Scientist: Our target is a bacterial protein containing a transketolase C-terminal domain, and the binder is an 89-residue minibinder.

The target sequence is: MLGKANTLREGDDITLVSCGELGHHTLEAAKLLKEKGISAQVLDMATLKPFDEEAIIKAAKKTKAIITIEEHSVNGGLGATVSQIVCANHPVFVTTIGLPDQYLVTGNSLELFAHYGLDARGIAASAQELLNRISRSSS

The starting binder is: GKYALLHLFYALSEGGKKVNGGATVFAFDEKKKKIVAILRVKVSAEIFDEVEEFLEEKVKEYAKNISFDEIVKEFKEKFPNVKFEVEKN

Here is the predicted structure of the unmutated complex.
Amino acid sequence: MLGKANTLREGDDITLVSCGELGHHTLEAAKLLKEKGISAQVLDMATLKPFDEEAIIKAAKKTKAIITIEEHSVNGGLGATVSQIVCANHPVFVTTIGLPDQYLVTGNSLELFAHYGLDARGIAASAQELLNRISRSSS
Amino acid sequence: GKYALLHLFYALSEGGKKVNGGATVFAFDEKKKKIVAILRVKVSAEIFDEVEEFLEEKVKEYAKNISFDEIVKEFKEKFPNVKFEVEKN
């Protein structure tokens, strides 16, 4: 359905949000997290306009952390939109990973994603780091 | 009441350094039901973890009693060479 997010995987510990090509890598990251005992929900935001705010609010109520993964600059994109919605509706920890504004690596998409930690291993590592931050903050 | 949300963002370089990163602090007023202030910071890899730790603590203090202006003042004092922007509504 246009403007509706797709839940690719259910999970209770953290929600991983992506759009576009990164959806497959994000789902693979969730499988890596499962091996470490971490249950990750995976949302694919089918479109950014219109944006599925309801899905984000539901995710914020379900998991204590949200990480967004985007194949563009970390500024002004998926992460910025998600963090504003979460803040105004149901605040949880939000982290965004993506590409640097000033650095482009020549090569195919897979080489670019691996270089900047947007492959499955990198996404899983960033998600675990966010959960570790929450553990430090809780007590 | 009031609360704040810390949004961290970054790219990773080889070796796991957080590059081209920053943070946004959203200050929310529950009575007005809106974001009333925003602090936006661009942060180098060398100090990212230090800035993250500082802002995490200030977000907790905001929910208790510290003002947003006091957070900005303390940020300037601790990180005098870091550029930031403040937006208020």

Where do they meet?

Colleague: The binder's first strand pairs with the target's backbone from Val94 to Gly98. Its sheet covers the target helix carrying Ser83 and Cys87, while its first helix lies near target Arg133. Every structure here, and every gain, loss or tie, is computed rather than measured.

Scientist: Call the best design so far the baseline. Is the Phe9Tyr/Glu52Asp variant predicted to bind more strongly?

Colleague: Yes, it appears to, and becomes the baseline. Binder Tyr9, on the first strand, rests against target Val74 and Thr96 as phenylalanine did. On the helix, the shorter Asp52 forms a salt bridge with target Arg133, where glutamate reached Arg136. Neither swap can be credited alone.

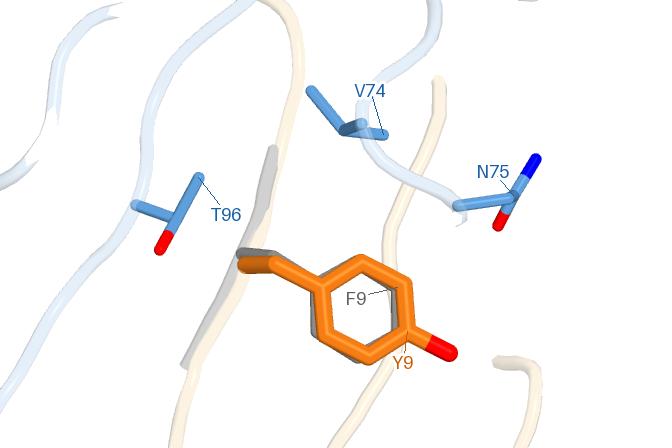
Phe9Tyr beside target Val74, Asn75 and Thr96, with the old side chain gray, the new one orange and target residues blue. In every panel, a dashed line is a polar contact in that particular model; some don't hold up in repeat predictions, and the text doesn't count them.

Scientist: Does Asn20Glu reduce the binder's affinity?

Colleague: No, it raises predicted affinity, so it stays. This second-strand position still touches target Pro100 and adds hydrogen bonds to Asn75 and the Asp101 backbone. These probably outweigh repulsion from Asp101's nearby negative charge.

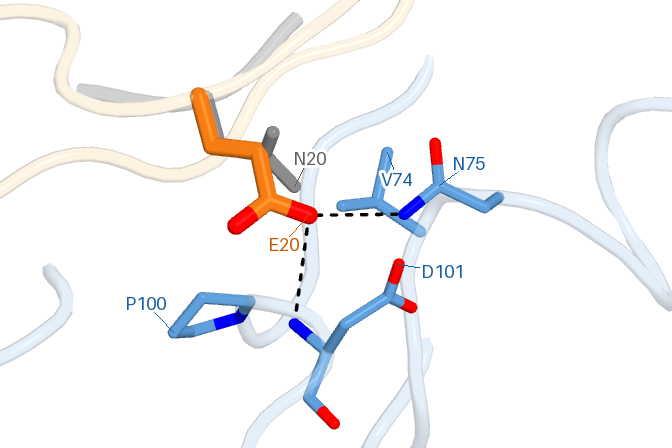
Asn20Glu beside target Asn75, Pro100 and Asp101.

Scientist: I'm deciding whether to order Glu56Leu. Does it bind better or worse than the baseline?

Colleague: Worse; predicted binding drops. On the binder's helix, glutamate makes a salt bridge to target Arg133 and a hydrogen bond to Ser137. Leucine exchanges these for packing against Phe93 and Ser137, apparently a poor trade in this baseline.

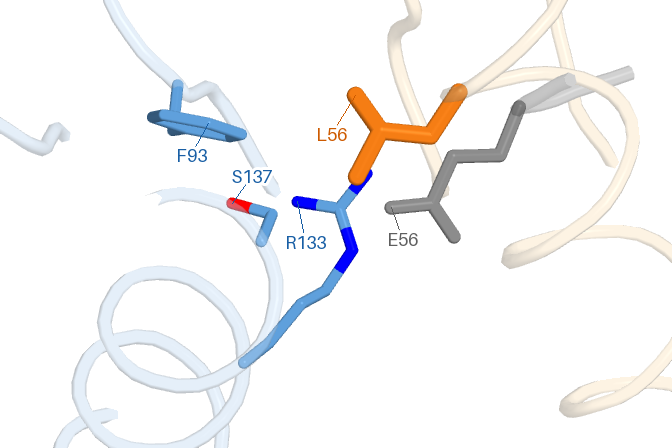
Glu56Leu with target Phe93, Arg133 and Ser137.

Scientist: If we swap in Leu6Phe/Glu20Arg, does the binder hold on any differently?

Colleague: Yes, its predicted hold is far weaker. First-strand Leu6 only grazes the target, while Glu20 hydrogen-bonds to it. Arginine may forfeit those bonds, but the variant has no reliable pose, so contacts cannot settle the cause.

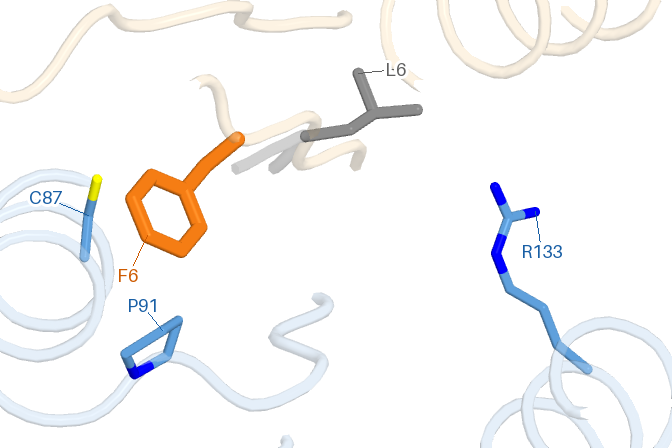
Leu6Phe laid onto the baseline's pose, near target Cys87, Pro91 and Arg133.

Scientist: True or false: Leu8Gln strengthens binding.

Colleague: False; predicted binding gets weaker. This first-strand residue keeps its backbone pairing with target Thr96 and adds hydrogen bonds to Val94, Thr95 and Arg133, while binder Tyr9 loses touch with target Asn75. Perhaps the new bonds fail to repay the cost of stripping water from glutamine.

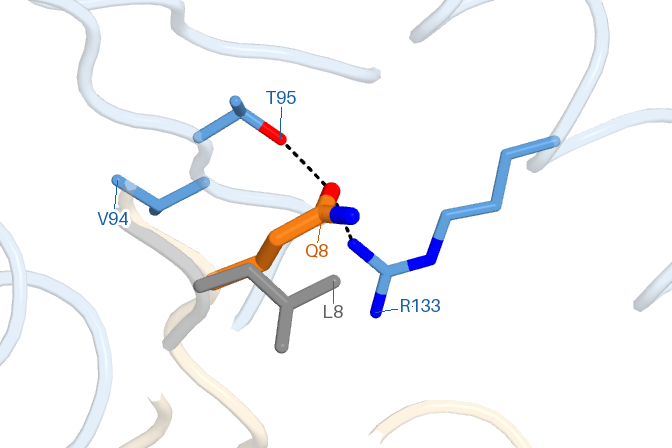
Leu8Gln beside target Val94, Thr95 and Arg133.

Scientist: What's the binding outcome of Leu8Asn/Glu20Ile?

Colleague: A large predicted reduction. Binder Asn8 adds hydrogen bonds to target Val94 and Thr95, but Ile20 retains only the Pro100 contact, losing the bonds to Asn75 and Asp101. Both that loss and the polar residue at position 8 may contribute.

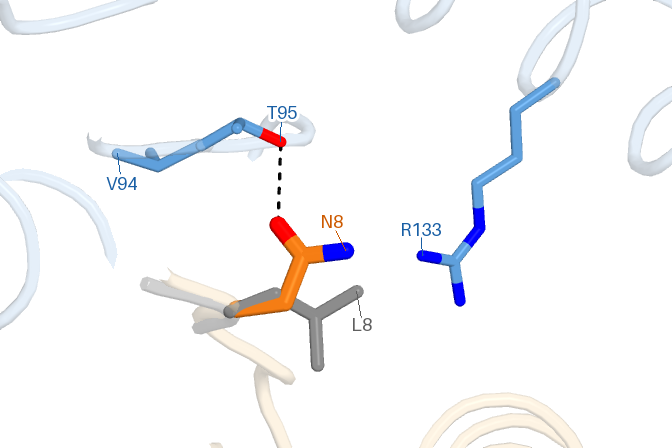
Leu8Asn beside target Val94, Thr95 and Arg133.

Scientist: Is Leu8Arg/Asp52Phe predicted to bind more strongly?

Colleague: No, it appears to bind far more weakly. Binder Arg8 gains a salt bridge to target Glu129 but sits close to the positive Arg133, and Phe52 gives up aspartate's bridge to that same arginine. The charge balance there probably suffers.

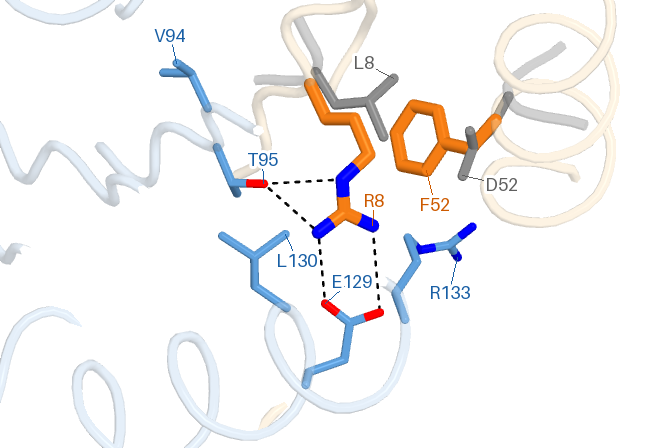
Leu8Arg/Asp52Phe near target Thr95, Glu129 and Arg133.

Scientist: Does Leu5Ala reduce affinity?

Colleague: Yes, predicted affinity falls sharply. Leu5, on the first strand, nestles against target Cys87 and Pro91. Alanine is probably too small to cover that nonpolar patch, though the variant cannot be placed with confidence.

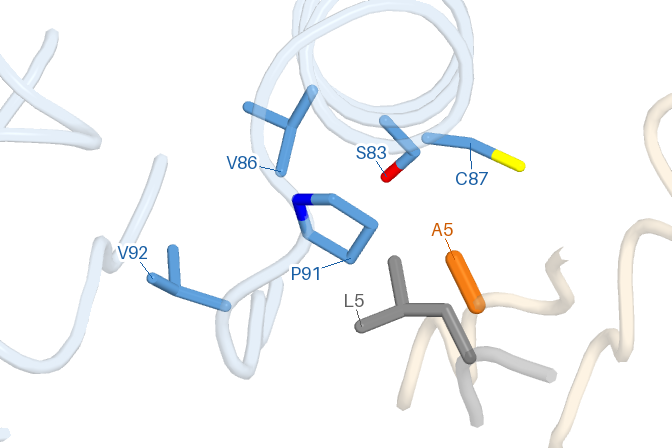
Leu5Ala with target Val86, Cys87 and Pro91.

Scientist: Suppose I order Phe26Tyr/Phe28Tyr. Is it better or worse than the baseline?

Colleague: Better; predicted binding improves, and both swaps carry forward. These second-strand rings keep their target partners: Ser83, Gln84 and Cys87 for Tyr26, and Ala88 for Tyr28. Binder Leu5 gains contact with target Val86, and binder His7 with target Thr96, so the sheet may sit more snugly. The hydroxyls show no new bond to the target.

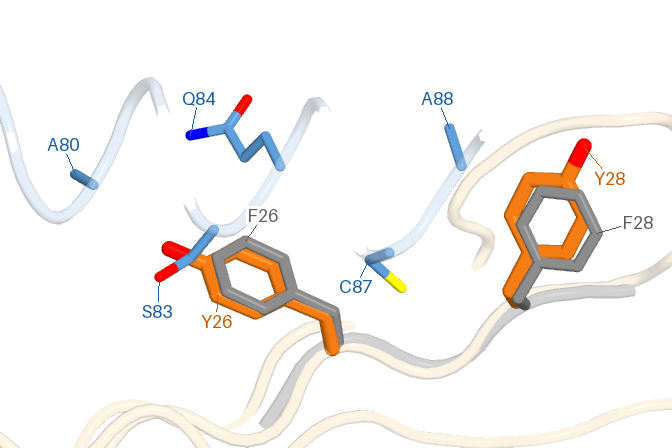
Phe26Tyr/Phe28Tyr with target Ser83, Gln84, Cys87 and Ala88.

Scientist: With Tyr10Arg/Asp52Glu, does the binder hold on any differently?

Colleague: Yes, it is predicted to hold less well. First-strand Arg10 keeps the backbone pairing but loses tyrosine's packing against target Thr95 and Ile97, and brings positive charge near Arg133. Binder Glu52 also loses the salt bridge to that arginine. Either change could be responsible.

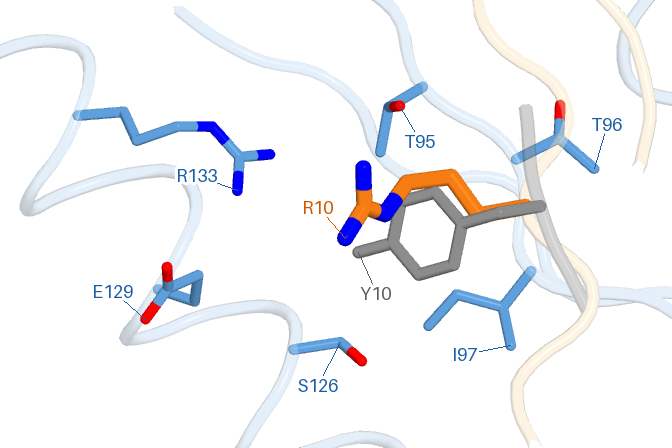
Tyr10Arg near target Thr95, Ile97 and Arg133.

Scientist: True or false: Tyr3Phe/Tyr26Ser strengthens binding.

Colleague: False; modelled binding gets far weaker. Without its hydroxyl, first-strand residue 3 loses its hydrogen bond to the target's Cys87 backbone. Binder Ser26 still touches Cys87 but no longer reaches Ser83 or Gln84. Together they seem to loosen the grip on that helix.

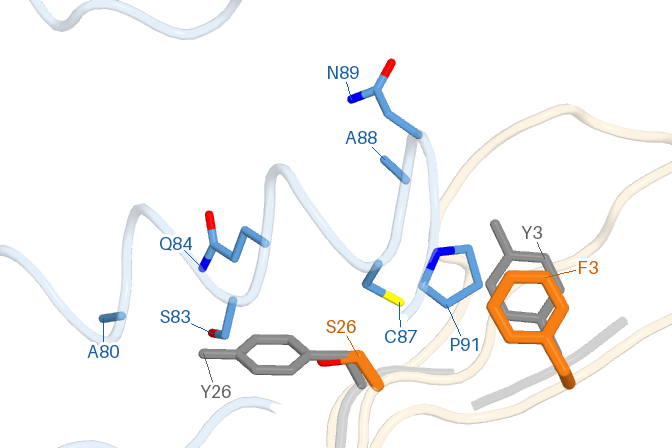
Tyr3Phe/Tyr26Ser with target Ser83, Gln84, Cys87 and Pro91.

Scientist: What's the outcome of Leu12Pro/Glu14Tyr?

Colleague: A reduction in predicted binding. Binder Pro12 meets target Gly117, where leucine only brushed the surface, and Tyr14, in a loop, keeps the backbone bond to target His115 while adding packing. These contacts don't explain the drop, although proline may strain the first strand.

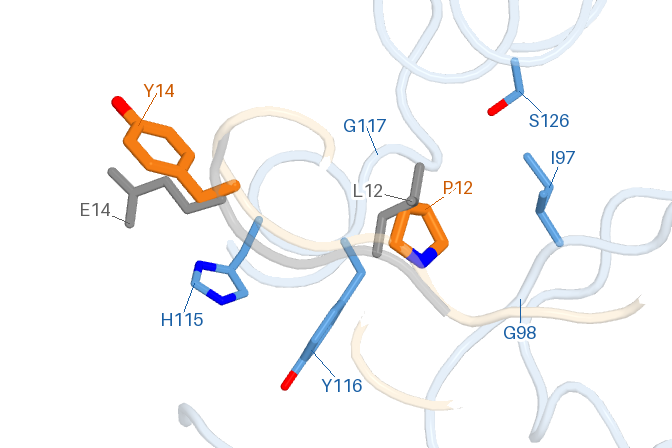
Leu12Pro/Glu14Tyr near target His115, Tyr116 and Gly117.

Scientist: Is Leu5Met predicted to bind more strongly?

Colleague: No, it appears comparable, so the baseline stands. Methionine keeps leucine's contacts with target Val86, Cys87 and Pro91 and also reaches Ser83, while binder His7 loses its packing against target Thr96. Either side chain seems large enough for this patch.

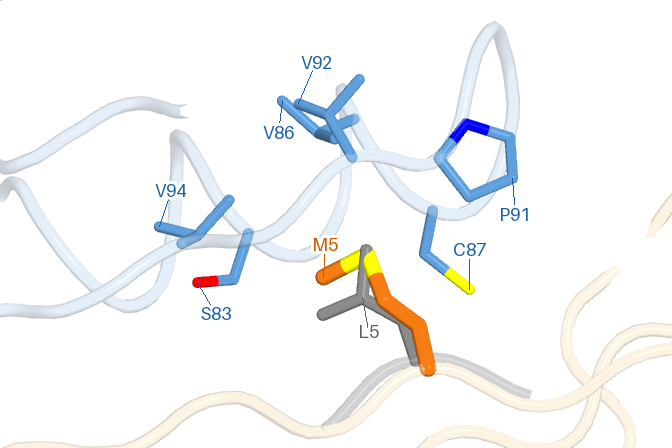
Leu5Met with target Ser83, Val86, Cys87 and Pro91.

Scientist: Does Leu5Met/Glu56Leu reduce affinity?

Colleague: No, it raises predicted affinity, and the pair joins the baseline. Binder Met5 again reaches target Ser83, and Leu56 trades the Arg133 salt bridge for nonpolar contact with Phe93. Since Leu5Met alone is neutral, Leu56 appears to help here, despite hurting earlier. Its surroundings now include Met5, Tyr26 and Tyr28, and the contacts don't reveal which difference matters.

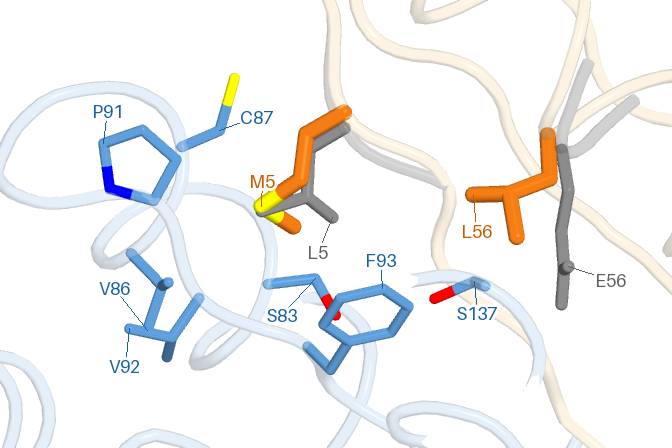
Leu5Met/Glu56Leu with target Ser83, Cys87, Pro91 and Phe93.

Scientist: I'm considering ordering Leu8Ala/Ile35Leu. Does it bind better or worse?

Colleague: Much worse; predicted binding drops, and no dependable pose emerges. In the baseline, binder Leu8 leans on target Arg133, and third-strand Ile35 on Gln84 and Cys87. Shrinking one and reshaping the other may spoil that fit.

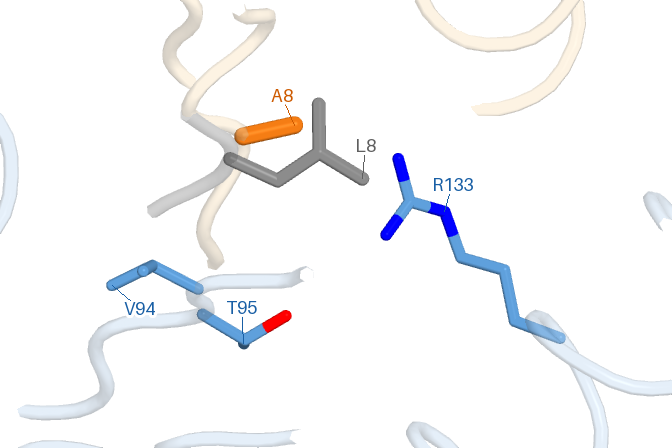
Leu8Ala laid onto the baseline's pose, near target Val94, Thr95 and Arg133.

Scientist: If we swap in Met5Gly/Tyr28Asn, does the hold change?

Colleague: Yes, it is predicted to weaken greatly. Binder Gly5 only skims target Cys87, abandoning the patch methionine covered. Asn28 replaces the ring's contact with target Ala88 with a hydrogen bond to the Cys87 backbone, which apparently cannot compensate.

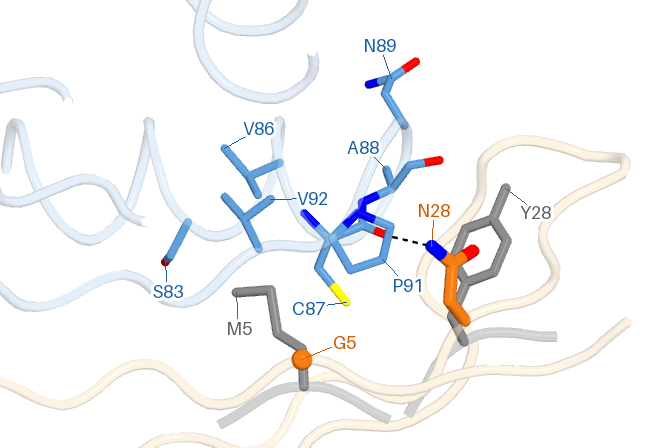
Met5Gly/Tyr28Asn with target Val86, Cys87, Ala88 and Pro91.

Scientist: True or false: Glu20Tyr/Ile35Met strengthens binding.

Colleague: False; computed binding gets far weaker. The swaps remove the carboxylate beside target Asn75 and Asp101 and the branched side chain against Gln84 and Cys87. Losing Glu20's hydrogen bonds is a plausible cause, but the pose is too uncertain to tell.

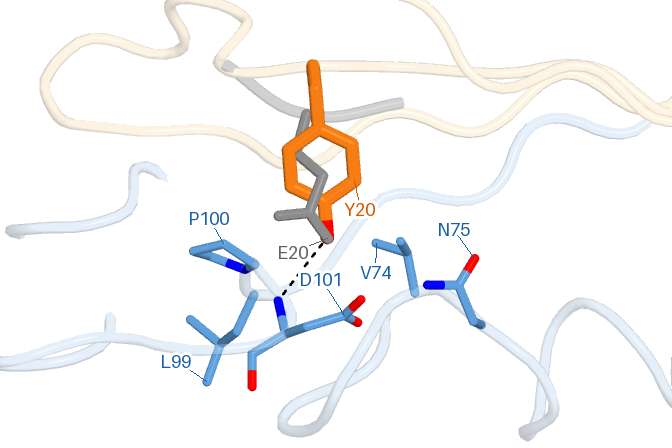
Glu20Tyr near target Asn75, Pro100 and Asp101.

Scientist: Which design comes out best overall?

Colleague: The one carrying Leu5Met/Phe9Tyr/Asn20Glu/Phe26Tyr/Phe28Tyr/Glu52Asp/Glu56Leu. It is predicted to bind far better than the start, with a confidently modelled interface.

Its sequence is: GKYAMLHLYYALSEGGKKVEGGATVYAYDEKKKKIVAILRVKVSAEIFDEVDEFLLEKVKEYAKNISFDEIVKEFKEKFPNVKFEVEKN

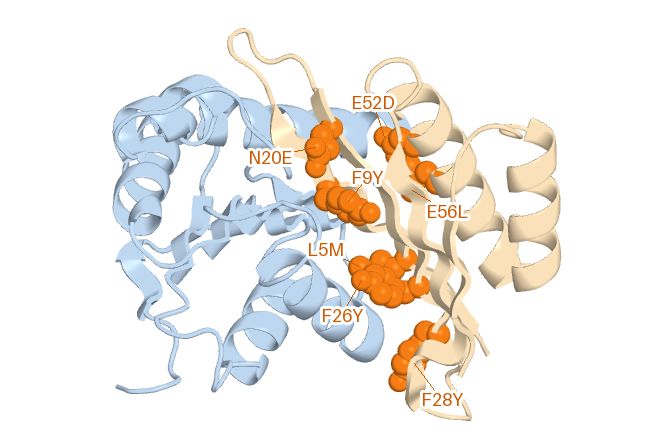
The whole final complex, with the target pale blue, the binder pale orange and side chains that differ from the start as orange spheres.

Scientist: So what does this target want from a binder?

Colleague: The predictions favor a strand that pairs with target Thr96 and Gly98 through binder Leu8 and Tyr10, with His7 hydrogen-bonding to target Ser83 and Thr96. Around target Cys87, they favor leucine or methionine at binder position 5, supported by Ile35 and tyrosines at 3, 26 and 28. Glutamate suits position 20, facing target Asn75 and Asp101, and Asp52 offers a partner for target Arg133. Leucine at 56 can cover target Phe93, but its benefit depends on the rest of the binder.

They argue against a tiny side chain at 5 or a polar one at 8, even when it adds hydrogen bonds. Replacing Glu20, removing the rings at 26 or 28, and putting positive charge near target Arg133 also look unfavorable, though that evidence comes only from paired swaps.